Designing a nanobody against a Variovorax DUF3606 protein

The target is a DUF3606 domain-containing protein from Variovorax, possibly just one domain of it. Its site is a mostly helical surface, with small and hydrophobic side chains among charged ones.

Target sequence: MTTPATSPARLFIPPIADSATERSIDVTDPRDIDYWTEALGVTETELRLAVAAVGSSVQDVRDHLGC

Starting nanobody: QVQLVESGGGLVQTGGSLRLSCAASGRTSSIAAMGWFRQAPGKEREFVSSINWSSDRTFYANSVKGRFTISRDNAKNTVYLQMNSLKAEDTAVYYCAALVLVRYGGGYDGAEAYWGQGTQVTVSS

Here is the predicted structure of the unmutated complex.
Amino acid sequence: MTTPATSPARLFIPPIADSATERSIDVTDPRDIDYWTEALGVTETELRLAVAAVGSSVQDVRDHLGC
Amino acid sequence: QVQLVESGGGLVQTGGSLRLSCAASGRTSSIAAMGWFRQAPGKEREFVSSINWSSDRTFYANSVKGRFTISRDNAKNTVYLQMNSLKAEDTAVYYCAALVLVRYGGGYDGAEAYWGQGTQVTVSS
């Protein structure tokens, strides 16, 4: 994966590779949706459809979306 | 590339029903999931429902549970949204979305989201 484009909105954020990747996304909780969209750097649409495609595991969603 | 075309919107009275359709065309063999989102005037787009493209797994926003049903017809590459017991609050442009797998020759996977143009649903009393 090439270095992301430089911009004010793109801080160097470490990959989610700690205990958070063992978590599940609670799609019924708007705060969890907001948290994971920000944490994974994806849109809510991508997150919602990824959960539909592979389930609520954060690791599976990351792998599916390529983030 | 995938193109999505919604249909079935219209004007309906409170308590009525509508069925939305979204037909996918193009490289549809890699669709992993489809769903519906909506945007009311002056509001942000919000999630309505989604469905796994290979199974019966479905998800619904709390505001539509028990009233809306998502379904799919893989032979027609079409997702449906049956909307019953409609309320004024359901008035919005409804958008279809699809998540499509992207495969690279080296085995790397990713996904891209595609959107339709939207169909207007207006619920009047």

Numbering runs sequentially along each chain, not by an antibody scheme, and residues are the binder's unless marked as the target's. The site covers most of target Glu44 to Ala53, plus target His64, Leu65, Val27 and Thr28. Every structure and outcome here is computed, so treat each as a plausible estimate that nobody has measured.

Problem 1. Ala111 in CDR3 lightly brushes target His64 and Leu65. What does Ala111Lys do to the starting design?

Solution. Predicted affinity is lower, so alanine stays. The lysine rests against target Leu65, while Leu99 loses its contact there. A long, charged side chain may fit poorly beside this hydrophobic residue.

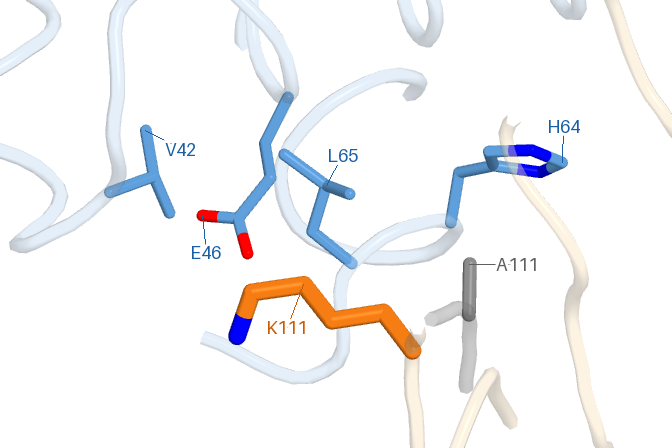
Ala111Lys near target Val42, Glu46, His64 and Leu65, with the old side chain gray, the new one orange and target residues blue. The close-ups each come from a single predicted structure, whose polar contacts are dashed; the text goes by what most predictions agree on, which may be fewer bonds.

Problem 2. Trp53 in CDR2 makes no lasting contact with the target. What follows from Trp53Ser?

Solution. Predicted affinity is higher, and Ser53 enters the working design. Serine makes no lasting contact either, so the contacts do not explain the gain.

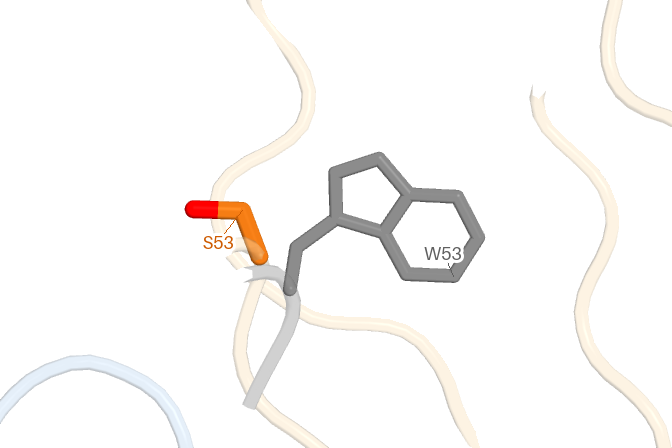
Trp53Ser, with no target residue near enough to draw.

Problem 3. Phe59 in CDR2 lies against target Val27, Val51 and Ala52. How does Phe59Ala fare?

Solution. It lowers predicted affinity and is dropped. Alanine holds none of these contacts, which suggests that covering this hydrophobic patch takes the reach of a large side chain.

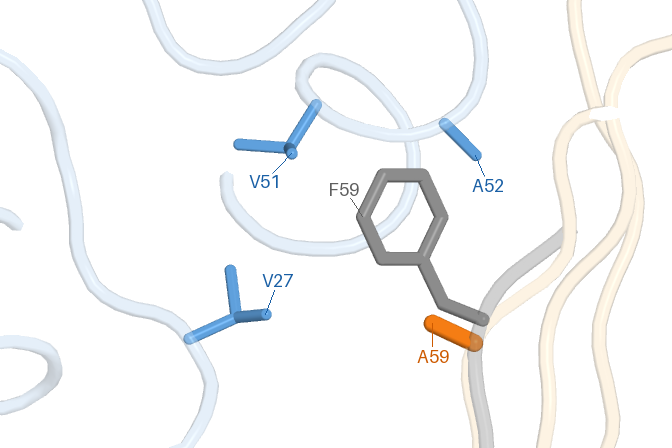
Phe59Ala with target Val27, Val51 and Ala52.

Problem 4. Met34 in CDR1 grazes target Leu49, and Gly110 in CDR3 grazes target His64 and Leu65. What happens with Met34Ile and Gly110Asp together?

Solution. Predicted affinity is much lower, and neither change is kept. The binder cannot be placed reliably. An added negative charge may suit this acidic target poorly, but the trial cannot separate the two changes.

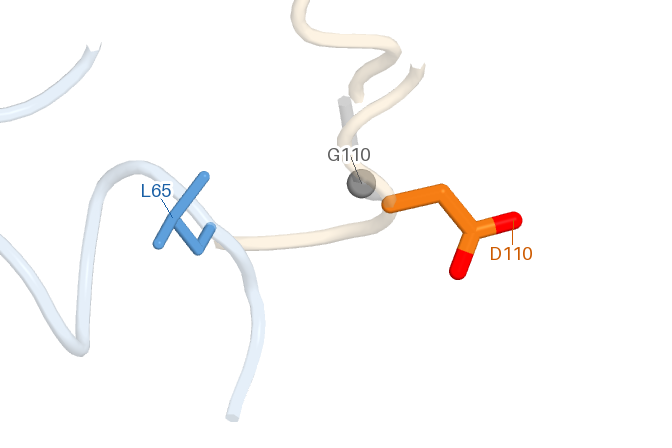
Gly110Asp overlaid on the earlier design's pose, beside target Leu65.

Problem 5. Gly110 still sits at the fringe of target His64 and Leu65. What about Gly110Leu alone?

Solution. The variant is set aside with much lower predicted affinity. No dependable pose emerges, so we can only guess that a branched, hydrophobic side chain disturbs this part of the loop.

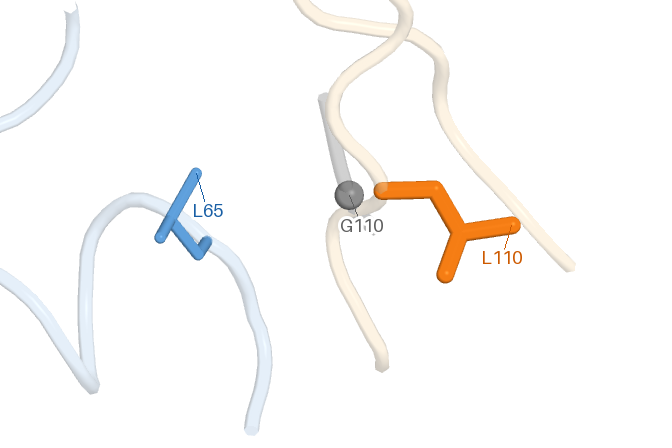
Gly110Leu overlaid on the earlier design's pose, beside target Leu65.

Problem 6. Take the same glycine, with the same faint contacts. What does Gly110Lys do?

Solution. Predicted affinity is higher, and Lys110 is carried forward. Lysine itself only skims target His64 and Leu65, but Ala111 now packs against target His64 and forms a backbone-to-backbone hydrogen bond with it. Leu101 leaves that histidine, and Phe37 gains target Leu49. Perhaps a flexible, positive side chain can stay in solvent near an acidic target while the loop settles.

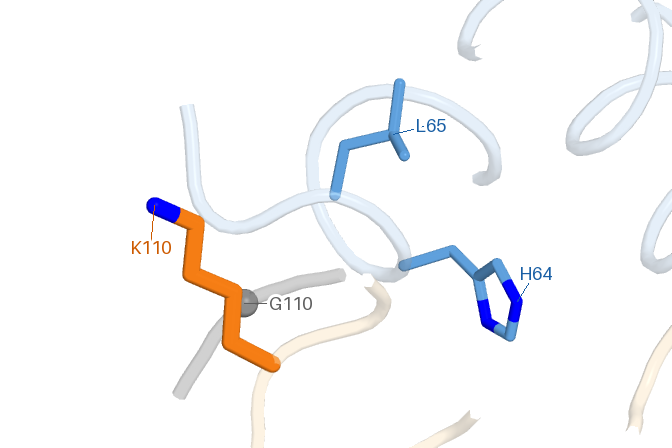
Gly110Lys with target His64 and Leu65.

Problem 7. Asn52 in CDR2 hydrogen bonds to the backbone of target Ala52 and Ala53. What should we expect of Asn52Val?

Solution. Predicted affinity falls much lower, and asparagine remains. The variant has no reliable pose. Valine's side chain cannot form hydrogen bonds, and its branched shape may also crowd the target backbone.

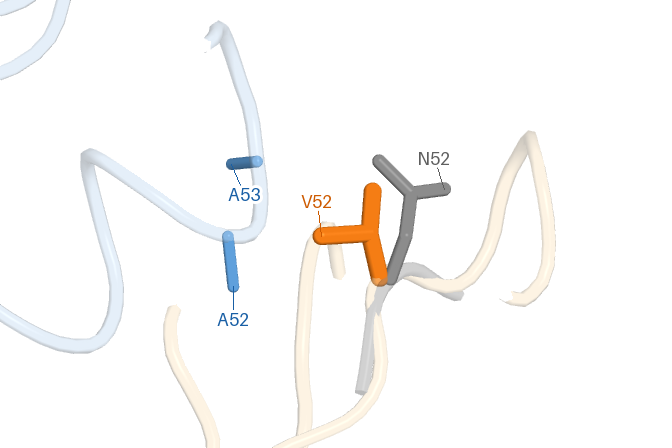
Asn52Val overlaid on the earlier design's pose, with target Ala52 and Ala53.

Problem 8. Ala113 in CDR3 just reaches target Thr45 and Glu46. How does Ala113Val turn out?

Solution. Predicted affinity is much lower, so the working design stands. The binder shifts, putting valine against target Pro8 and Phe12. Ala33 loses target Leu49, Phe37 loses target Arg48, and the Ala111 hydrogen bond disappears. The loop, as it stands, seems unable to take the extra bulk in its former pose.

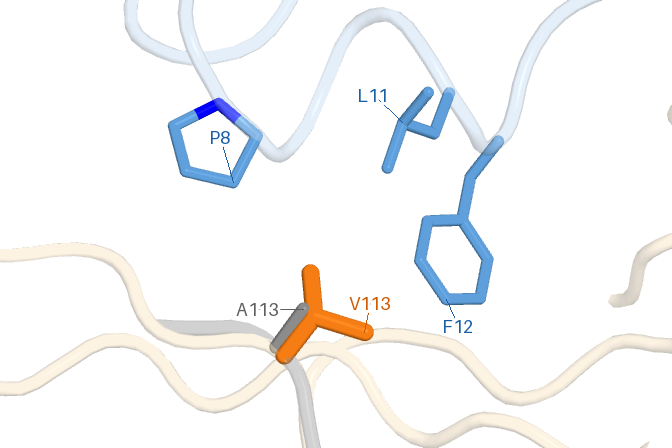
Ala113Val with target Pro8, Leu11 and Phe12, the old binder overlaid on the new pose.

Problem 9. Ala111 touches target His64 and shares a backbone hydrogen bond with it. What comes of Ala111Pro?

Solution. Predicted affinity is about the same, and alanine is retained. Proline, which has no backbone NH, gives up the bond and lies against target Leu65. Phe37 loses target Leu49, and Leu99 loses target Leu65. The ring's packing and rigidity may offset these losses.

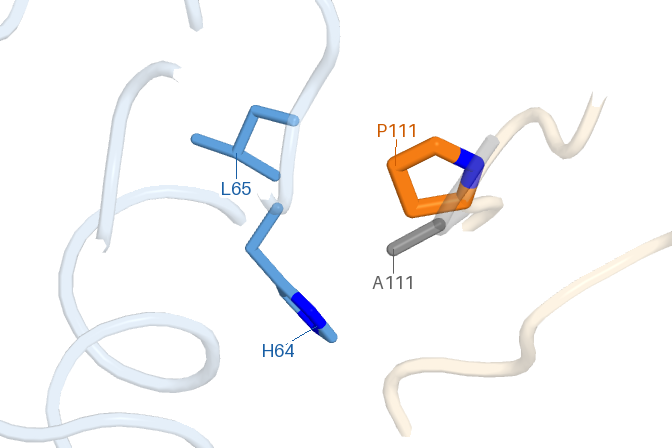
Ala111Pro with target His64 and Leu65.

Problem 10. Ala33 in CDR1 sits against target Leu49, Ala52 and Ala53. What is the effect of Ala33Leu?

Solution. Much lower predicted affinity rules the change out. No trustworthy pose is found, probably because leucine needs more room than this close approach to the helix allows.

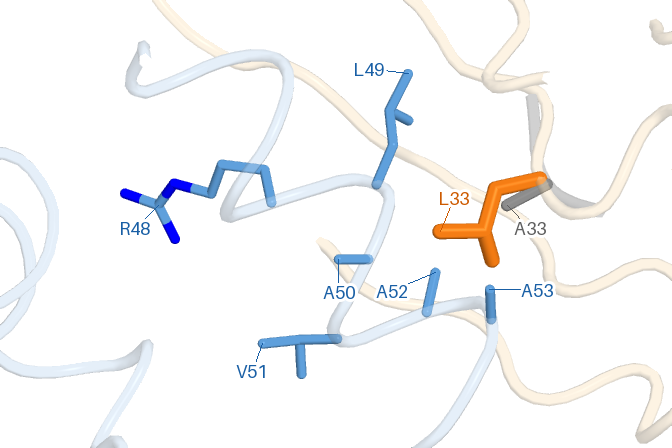
Ala33Leu overlaid on the earlier design's pose, with target Arg48 through Ala53.

Problem 11. In CDR3, Leu101 now has no stable target contact, and Ala113 grazes target Thr45 and Glu46. What do Leu101Arg and Ala113Val do together?

Solution. Predicted affinity is higher, and both join the working design. Arg101 lies against target His64, and Val113 against target Thr45, Glu46 and Leu49, although Ala33 loses target Leu49 and Phe37 loses target Arg48. Valine alone displaced the binder, so arginine may hold the loop where valine can fit. Arginine's effect without valine is untested.

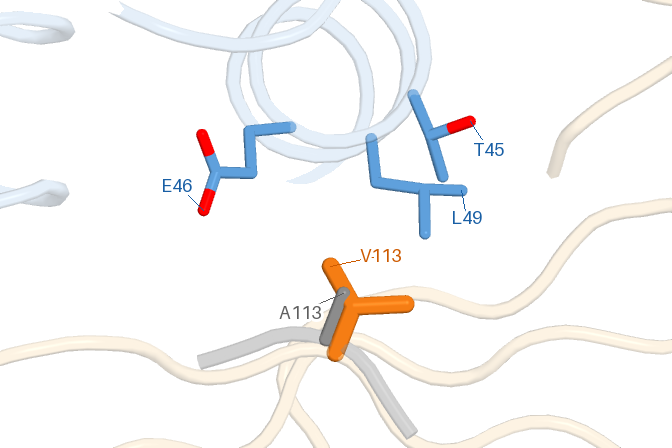
Ala113Val with target Thr45, Glu46 and Leu49.

Problem 12. Ser50 in CDR2 makes glancing contact with target Arg48, Leu49 and Ala52. Where does Ser50Gly lead?

Solution. It leads to lower predicted affinity, and serine stays. Glycine has no consistent target contact. Even a small side chain may help by filling space or keeping the strand less flexible.

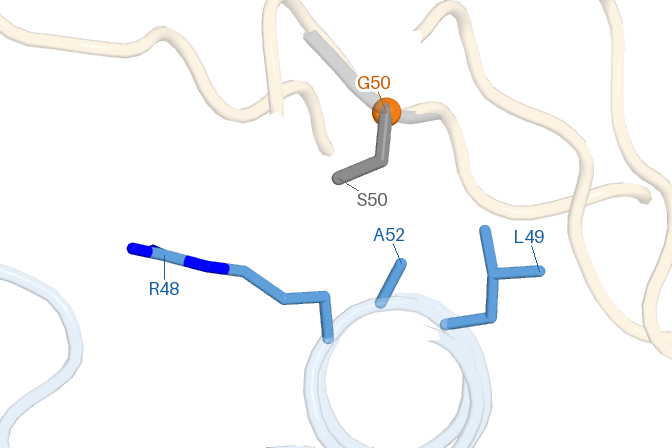
Ser50Gly with target Arg48, Leu49 and Ala52.

Problem 13. Leu99 in CDR3 contacts target Leu49, Ala50, His64 and Leu65. How does Leu99Val compare?

Solution. Predicted affinity is much lower, so leucine is kept. Valine retains only target Leu49. One carbon shorter, it apparently cannot bridge the two helical stretches of the site.

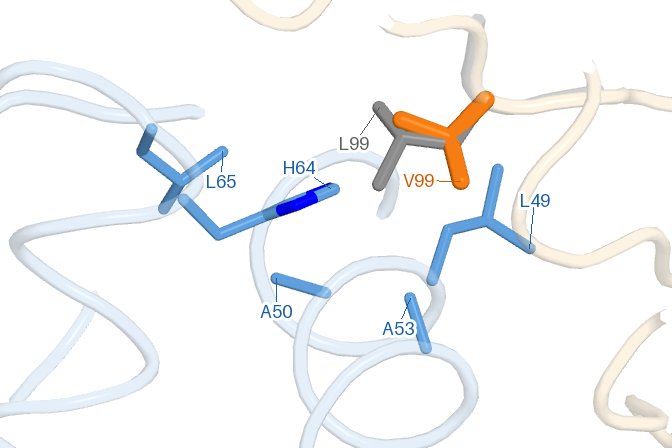
Leu99Val with target Leu49, Ala50, Ala53, His64 and Leu65.

Problem 14. Neither Arg57 in CDR2 nor Asp109 in CDR3 touches the target consistently. What happens with Arg57Leu plus Asp109Leu?

Solution. Predicted affinity is essentially unchanged, and neither is adopted. Leu57 only brushes target Val51 and Ala52, while Leu109 finds no regular partner. Presumably the new hydrophobic surface is scarcely buried.

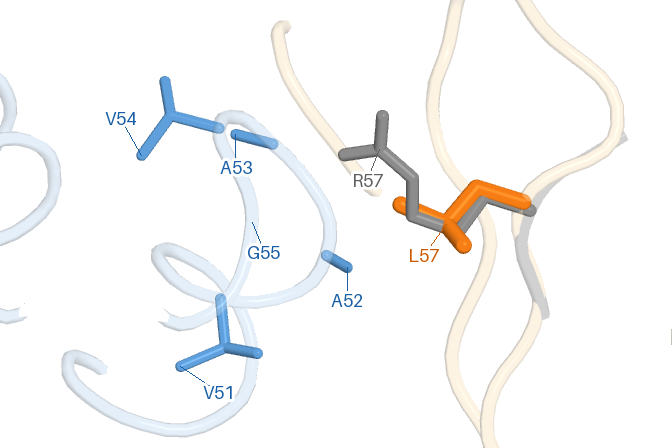
Arg57Leu with target Val51 through Gly55.

Problem 15. Ala111 now packs against target His64 and Leu65, keeping its backbone bond to the histidine. What does Ala111Pro do in this setting?

Solution. Predicted affinity holds about level, and the working design keeps alanine. Proline retains only target Leu65, and Phe37 loses target Leu49. Meanwhile Ala33 regains that leucine, and Arg57 touches target Val54 and hydrogen bonds to the backbone of target Ala53. The gains and losses seem to cancel.

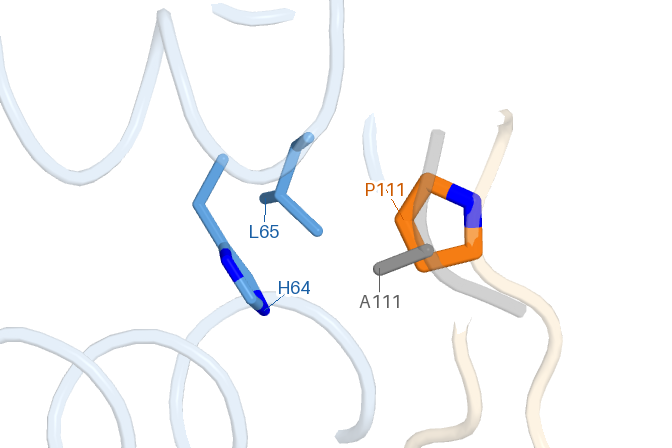
Ala111Pro beside target His64 and Leu65.

Problem 16. Arg101 rests against target His64. What follows from Arg101Glu?

Solution. With glutamate, predicted affinity is much lower, so arginine stays. The pose moves, and Glu101 has no stable target contact. Charge repulsion may contribute, but leucine here also gave a shifted pose alongside Val113, suggesting that arginine supplies a hold that both lack.

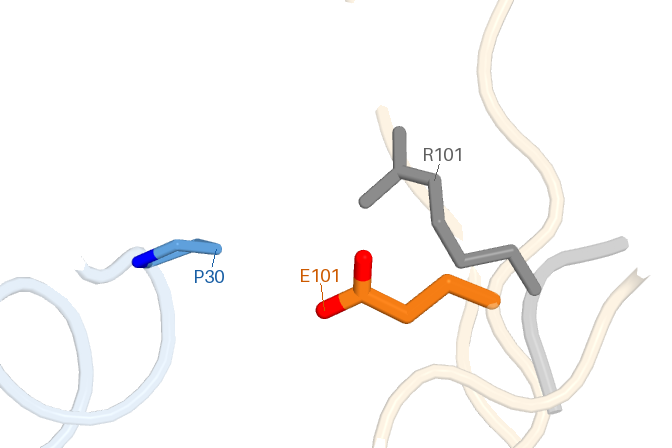
Arg101Glu with target Pro30, the old binder overlaid on the new pose.

Problem 17. Ala33 now touches target Ala52 and Ala53. How does Ala33Pro fare?

Solution. Predicted affinity hardly moves, and the change is not taken. Proline contacts target Leu49 and Ala53. Asn52 loses both hydrogen bonds, while Arg57 bonds to the backbone of target Ala53 and meets target Val54 and Gly55. Compact proline seems to fit where leucine does not, with Arg57 perhaps compensating for the lost bonds.

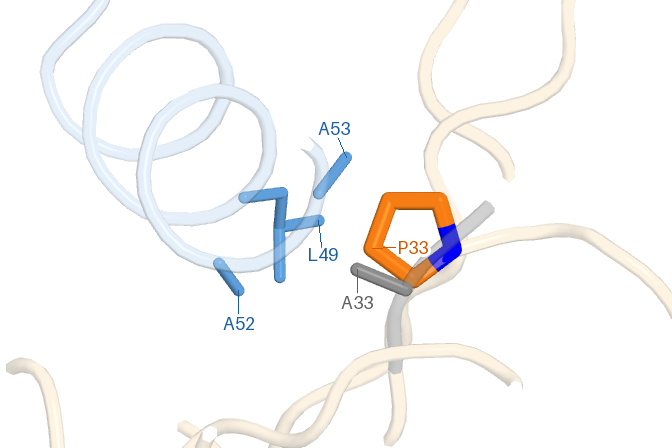
Ala33Pro with target Leu49, Ala52 and Ala53.

The best design overall is the one from trial 11, carrying Trp53Ser, Leu101Arg, Gly110Lys and Ala113Val. Its predicted affinity is much higher than that of the start, and its interface is modelled with confidence.

Final nanobody: QVQLVESGGGLVQTGGSLRLSCAASGRTSSIAAMGWFRQAPGKEREFVSSINSSSDRTFYANSVKGRFTISRDNAKNTVYLQMNSLKAEDTAVYYCAALVRVRYGGGYDKAEVYWGQGTQVTVSS

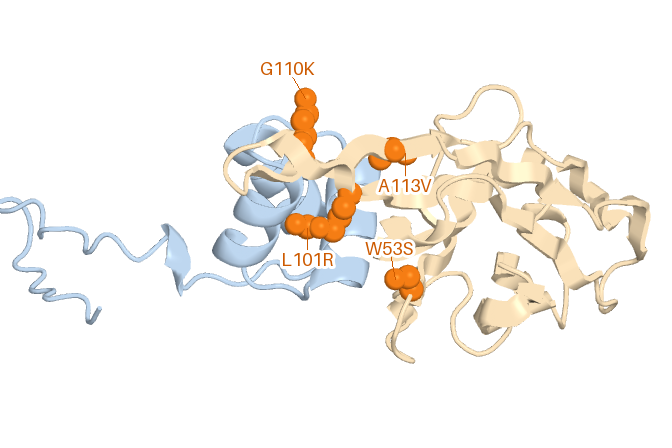
The whole final complex, with the target pale blue, the binder pale orange and side chains that differ from the start as orange spheres.

What, then, does this target want? The predictions favor hydrophobic side chains with enough reach: Leu99 spanning target Leu49, Ala50, His64 and Leu65, and Phe59 covering target Val27, Val51 and Ala52. Close to the helix they favor a compact residue at binder position 33, serine over glycine at 50, and a polar asparagine facing the target backbone at 52. Framework Phe37, Phe47 and Trp115 add contacts across target Thr45, Arg48 and Leu49, though no trial tests them.

In CDR3 the predictions favor Lys110, alanine or proline at 111, and Arg101 against target His64 paired with Val113. In CDR2 they prefer serine to tryptophan at 53, for no evident reason. They argue against shortening binder residues 59 or 99, and against leucine at 33 or 110, valine at 52, lysine at 111, glutamate at 101, and Val113 without its arginine partner.